# Nanobody substitutions at a Brevundimonas head-tail adaptor surface

The nanobody covered a patch of strands, loops and an adjoining helix on the head-tail adaptor protein of an unclassified Brevundimonas. Acidic side chains lay near hydrophobic ones on this surface. All structures and changes in binding described here were predicted, not measured.

Target sequence: MPGAGELRNRVRFDQRGEDDNGDPLGDWEPGKTVWTQVKWLRGSEAAVSQRLEGKQPVALVIRTSAAARLIGPGFRAVAISGRDVVAGTEFNITAVSPAKEAGFIDILAVAGQAAG

Starting nanobody (VHH): QVQLVESGGGLVQAGGSLRLSCAASGRTSSIRVTGWFRQAPGKEREIVGAIYLLSESTYYADSVRGRVTISRDYAQNTVYLQMNSLKPEDTAVYYCAAARRYRKDPFTSPSDYDYWGQGTQVTVSS

The predicted pose of the binder on its target:
Amino acid sequence: MPGAGELRNRVRFDQRGEDDNGDPLGDWEPGKTVWTQVKWLRGSEAAVSQRLEGKQPVALVIRTSAAARLIGPGFRAVAISGRDVVAGTEFNITAVSPAKEAGFIDILAVAGQAAG
Amino acid sequence: QVQLVESGGGLVQAGGSLRLSCAASGRTSSIRVTGWFRQAPGKEREIVGAIYLLSESTYYADSVRGRVTISRDYAQNTVYLQMNSLKPEDTAVYYCAAARRYRKDPFTSPSDYDYWGQGTQVTVSS
Repeated sequence: MPGAGELRNRVRFDQRGEDDNGDPLGDWEPGKTVWTQVKWLRGSEAAVSQRLEGKQPVALVIRTSAAARLIGPGFRAVAISGRDVVAGTEFNITAVSPAKEAGFIDILAVAGQAAG
Repeated sequence: QVQLVESGGGLVQAGGSLRLSCAASGRTSSIRVTGWFRQAPGKEREIVGAIYLLSESTYYADSVRGRVTISRDYAQNTVYLQMNSLKPEDTAVYYCAAARRYRKDPFTSPSDYDYWGQGTQVTVSS
């Protein structure tokens, strides 16, 4: 059970293959859909600037696992359902860091219209 | 860039079970799909099943459905083929193969795969 019920959104983390030059190869592979805490980042000057550019910064908090620790460059996140997201919203991942609580990771991302 | 090594083959009695392993090394993060194929003498190489490594979704050929299971181990970069209720017609050289790209339709043709192992013999005696 997520702590205090905060992992209440379903988010899917997709990956795309890369050719020998590191360019995208093939379609987005749909990954596992996991319970995710979605923390919309507000009140910082950087967060306000991103919203003015039509981007919304977020932190996606998920339980760590061997699979979760692979998330990084080459991944995207897609909202599936939940109280804190609009289904279909895509998140461009910018960083991954250890979460405040042990057993979780923070995935820093920006919500916005993805090209593909 | 990717090397695949099968192991776990051998002689087994009909009705028995066997687990094959496909260990990957090299640029293993580039692998999206791992497939198992088999080839009996005088026959063409045929799909047994495949696993999409990110989602762990699986596909199984009709000839083996219900008797085999494909799984993966992230820590060892290994994919397994568990075979149960083995029959003499399962006798073949079994190969694992890996592909760098994803597509929605199952990767059932040998030409869909970029890397191949050397094969491991499975012999099922009556």

Residues are numbered sequentially along each chain, not by an antibody scheme. Every substitution was made in the nanobody, using the best design so far, called the template.

## 1. L to F at position 54

In CDR2, L54 rested against target D14, Q15, E29, G31 and F75, and its backbone hydrogen-bonded to E29. With F in its place, the design ranked worse and was dropped. No reliable pose emerged, so contacts could not explain the loss.

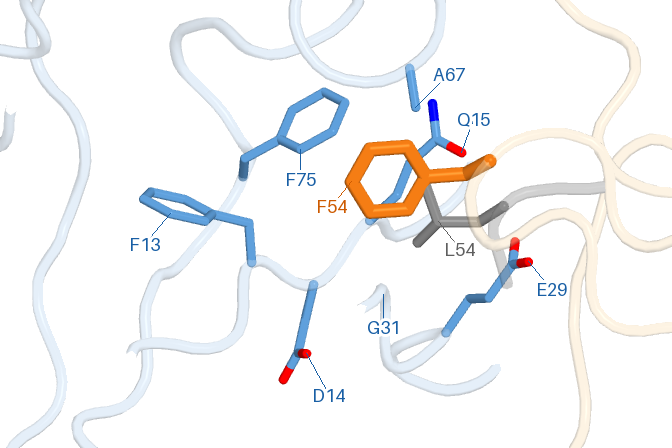
L to F at position 54 near target Q15, E29 and F75, with the old side chain gray, the new one orange and target residues blue. Each close-up shows one of several predicted models, with close polar atoms joined by dashes; the text follows the consensus of the predictions, so the two can differ.

## 2. L to W at position 54

The same leucine, lying against target Q15, G31, F75 and their neighbors, became tryptophan. The modelled interface improved, and this design became the template.

W54 kept the leucine's contacts, reached target F13, A67, L70 and I71, and hydrogen-bonded to the F13 backbone. Binder S55 gained hydrogen bonds to target E29, while binder E56 lost its salt bridge to target K32. Since phenylalanine had not helped, the indole's longer reach and NH donor probably mattered more than aromatic character alone.

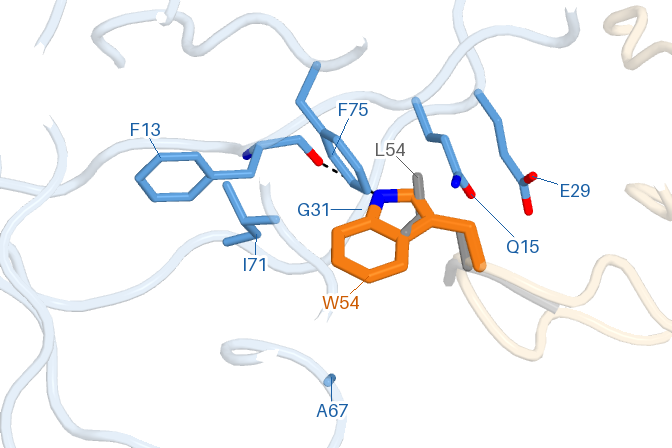
L to W at position 54, with target F13, A67, I71 and F75.

## 3. Y to N at position 52, R to E at 100, R to F at 103

Binder Y52 and R103 grazed target E29 and D27, respectively, while R100 formed a salt bridge with target D20. The combination was computed to be strongly unfavorable and was discarded. It gave no dependable pose. Placing a carboxylate beside D20 may have caused repulsion, but that substitution was not tested alone.

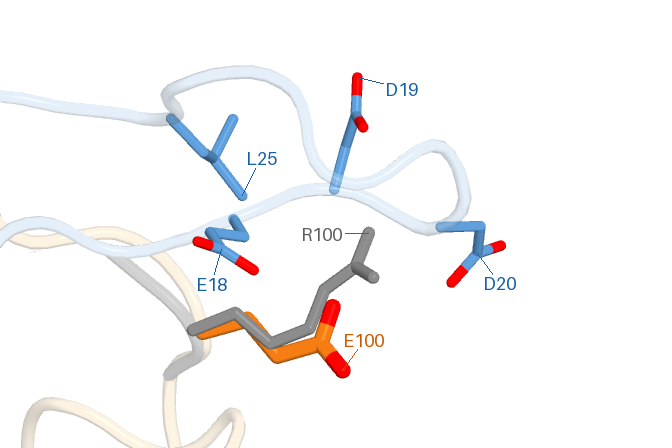
R to E at position 100, laid onto the template's pose near target E18, D19, D20 and L25.

## 4. S to L at position 29

S29 in CDR1 had no consistent contact with the target. Leucine left the ranking essentially unchanged, and the template was retained. The new side chain only brushed target Q15 and L70, probably burying too little surface to matter.

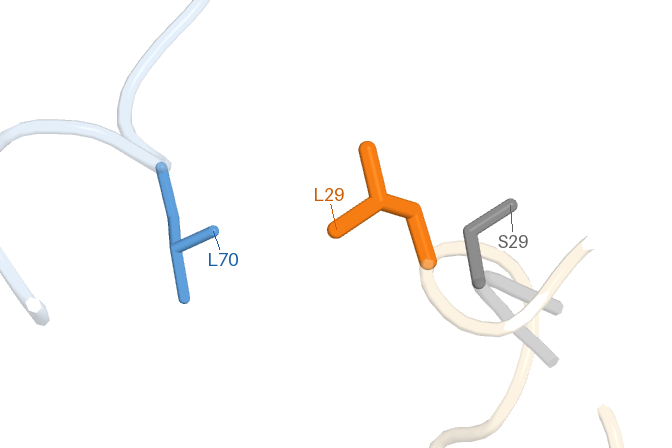
S to L at position 29, with target L70.

## 5. R to Q at position 103

R103 in CDR3 made marginal contact with target D27. The glutamine design ranked about level with the template and was not adopted. Q103 touched D27 just as lightly, suggesting that the positive charge contributed little here.

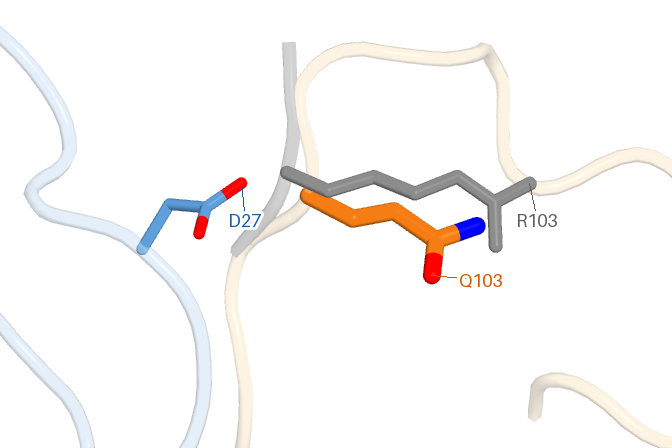
R to Q at position 103, with target D27.

## 6. R to E at position 27

R27 in CDR1 lay just within reach of target D20. Reversing its charge was predicted to weaken binding greatly, so arginine stayed. The design could not be placed with confidence, although repulsion from the acidic target stretch of E18, D19 and D20 was a plausible cause.

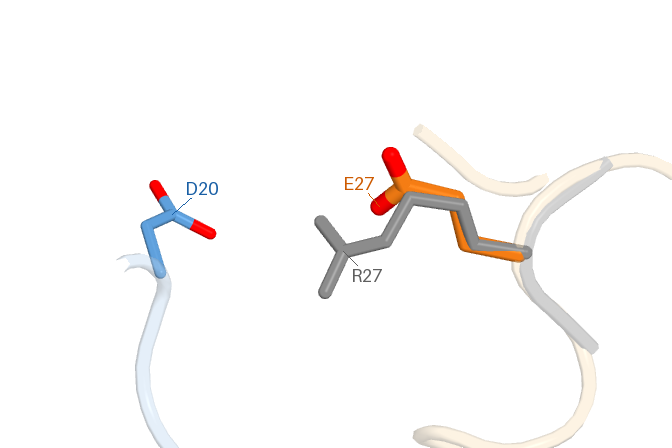
R to E at position 27, laid onto the template's pose beside target D20.

## 7. L to I at position 53

L53 in CDR2 skimmed target E29. With isoleucine the modelled interface deteriorated, and leucine was kept. The I53 backbone hydrogen-bonded to E29, and binder E56 regained its salt bridge to target K32. These added contacts did not explain the decline.

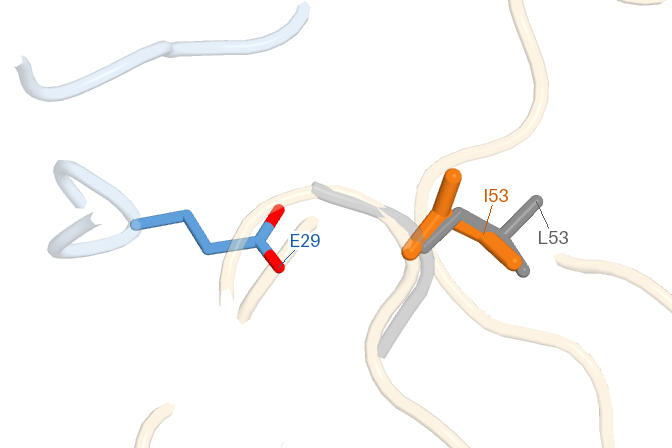
L to I at position 53, with target E29.

## 8. Y to K at position 52, Y to F at 102, R to Q at 103

Binder Y52 and R103 had only glancing contacts with target E29 and D27, respectively. Binder Y102 lay along target D27, W28, E29 and P30, sharing a backbone hydrogen bond with D27. Together, the substitutions were predicted to strengthen binding greatly, and all three entered the template.

The pose shifted. K52 formed a salt bridge with target E29, F102 settled against target Q15, R16, G17 and E29, and Q103 made no lasting contact. Binder R27 and R32 both gained salt bridges to target E18. R32 also traded its hydrogen bond with target Q15 for one with the R16 backbone, and W54 lost its contacts with target E29.

Better charge pairing in the new pose may have driven the gain. Glutamine at 103 had been neutral alone, which pointed toward the other two substitutions without separating their effects.

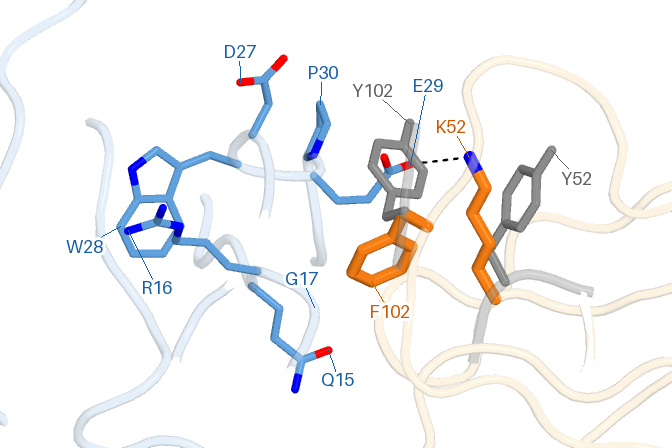
Y to F at position 102 and Y to K at position 52, with target Q15 to G17 and D27 to P30.

## 9. D to A at position 114

D114 in CDR3 did not steadily engage the target. Alanine was computed to be roughly neutral and was not carried forward. It too stayed clear of the target, probably explaining why losing the charge mattered little.

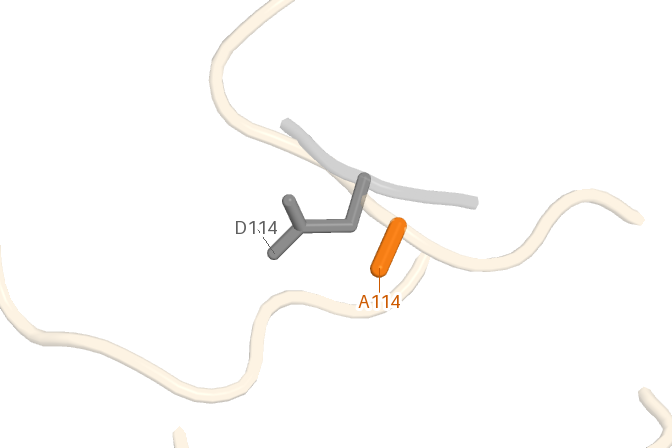
D to A at position 114, with no target residue close enough to draw.

## 10. E to D at position 56

In the current template, E56 of CDR2 formed a salt bridge with target K32. Shortening it to aspartate was computed to be unfavorable, so glutamate remained. D56 still paired with K32. The shorter side chain may have imposed poorer geometry, but the contacts themselves showed no cause.

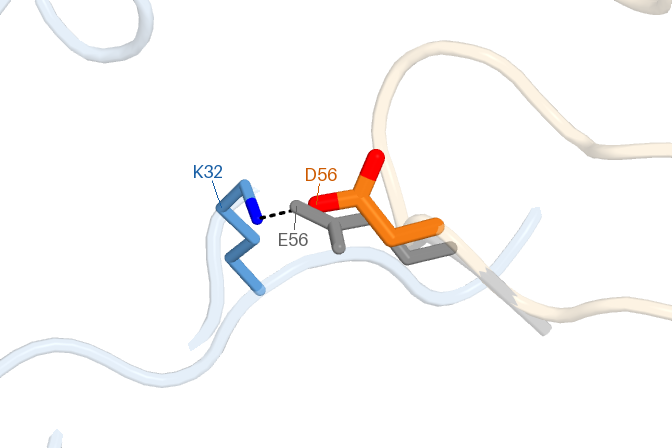
E to D at position 56, with target K32.

## 11. R to T at position 32, W to L at 54, F to Y at 102

Binder R32 engaged target Q15, R16 and E18, W54 covered the hydrophobic patch around target F13 and F75, and F102 rested on target Q15 to G17 and E29. The design ranked far worse and was set aside. No trustworthy pose was obtained. Leucine had already ranked below tryptophan at 54 and likely contributed, but each substitution's share was unknown.

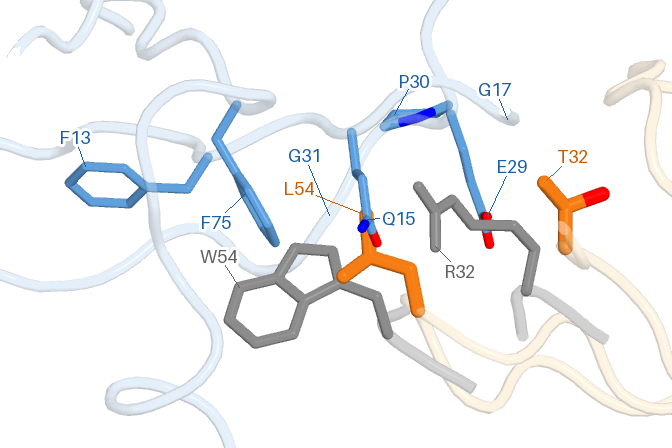
W to L at position 54 and R to T at position 32, with target F13, Q15, G17 and F75.

## 12. S to N at position 30, W to V at 54, S to T at 55

Binder S30 scarcely reached target E18, W54 spanned the hydrophobic patch and bonded to the target F13 backbone, and S55 sat against target G31. The modelled interface deteriorated sharply, leaving the template in place.

V54 contacted only target Q15, L70 and F75, and T55 leaned on target K32, which lost its salt bridge with binder E56 and hydrogen bond with binder Y74. N30 met target E18 and hydrogen-bonded to D20 and the D19 backbone, while binder R27 and Y115 also gained hydrogen bonds to D20. These polar gains apparently could not offset the losses around position 54 and target K32, though no substitution was isolated.

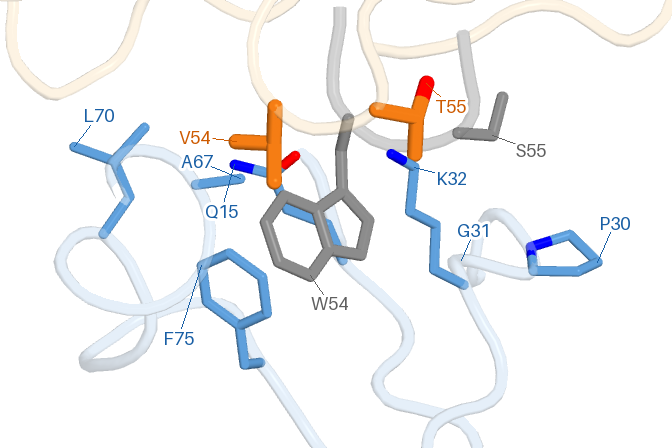
W to V at position 54 and S to T at position 55, with target Q15, G31, K32, L70 and F75.

## 13. R to H at position 100

R100 formed a salt bridge with target D20 and a backbone-to-backbone hydrogen bond with target E18. Predicted binding hardly changed with histidine, and arginine was retained. H100 preserved the backbone bond, contacted target D19, and hydrogen-bonded to D20 and the E18 backbone, while W54 lost its packing against target F13. The new hydrogen bonds may have compensated for the salt bridge.

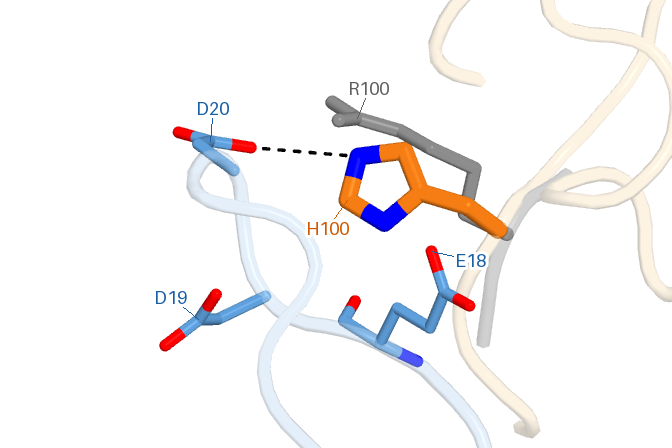
R to H at position 100, with target E18, D19 and D20.

## 14. S to L at position 29

In the shifted pose, binder S29 lightly touched target E18. Leucine again ranked about the same as serine and was not kept. It only grazed target E18 and L70, consistent with a peripheral position.

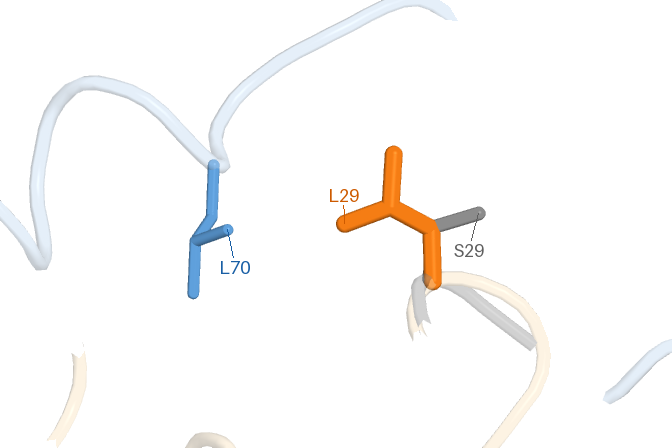
S to L at position 29, with target L70.

## 15. R to K at position 32

R32 in CDR1 lay against target Q15, formed a salt bridge with E18 and hydrogen-bonded to the R16 backbone. The lysine design ranked on a par with the template and did not replace it. Binder K32 lost the hydrogen bond but contacted target G17 and kept the E18 salt bridge, suggesting that charge mattered more than the guanidinium group itself.

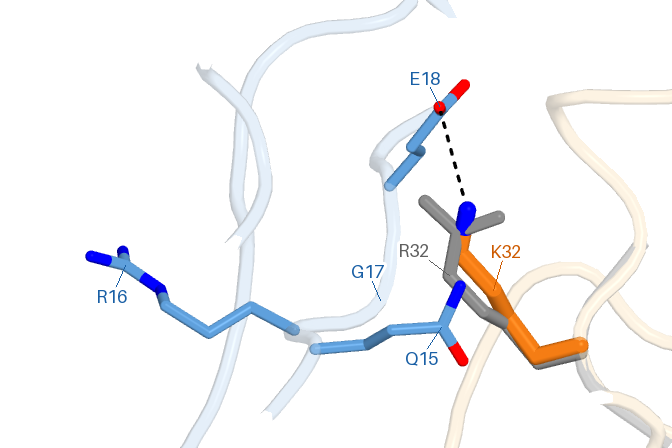
R to K at position 32, with target Q15, R16, G17 and E18.

## The resulting nanobody

Design 8 was the best overall, carrying K52, W54, F102 and Q103. It ranked far better than the starting nanobody, and its interface was predicted with moderate confidence.

Final sequence: QVQLVESGGGLVQAGGSLRLSCAASGRTSSIRVTGWFRQAPGKEREIVGAIKLWSESTYYADSVRGRVTISRDYAQNTVYLQMNSLKPEDTAVYYCAAARRFQKDPFTSPSDYDYWGQGTQVTVSS

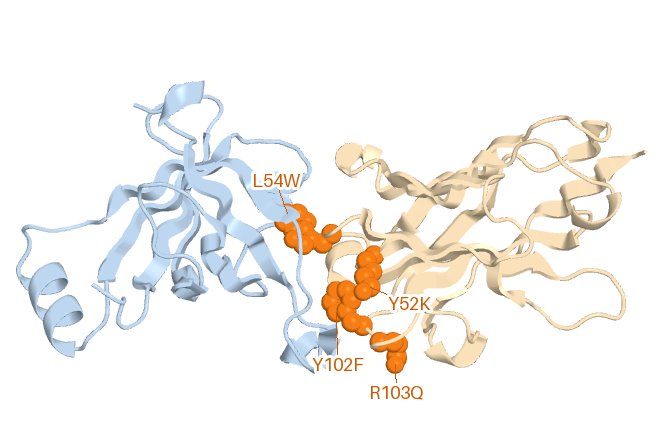
The final complex, with the target pale blue, the binder pale orange and side chains that differ from the start as orange spheres.

## What this target wants from a binder

The predictions favored tryptophan at binder position 54, where it spanned target F13, A67, L70, I71 and F75 and hydrogen-bonded to the target backbone. Around it they favored complementary charges: binder R27 and either R or K at 32 facing target E18, K52 facing target E29, and E56 facing target K32. Either R or H at 100 suited target D20. Binder F102 supplied packing against target Q15 to G17, although its benefit and that of K52 were seen only together.

The predictions argued against glutamate at 27, phenylalanine or leucine at 54, isoleucine at 53 and aspartate at 56. Glutamate at 100 and valine at 54 were also suspect, but appeared only in combinations. The single substitutions tried at 29, 103 and 114 made little computed difference.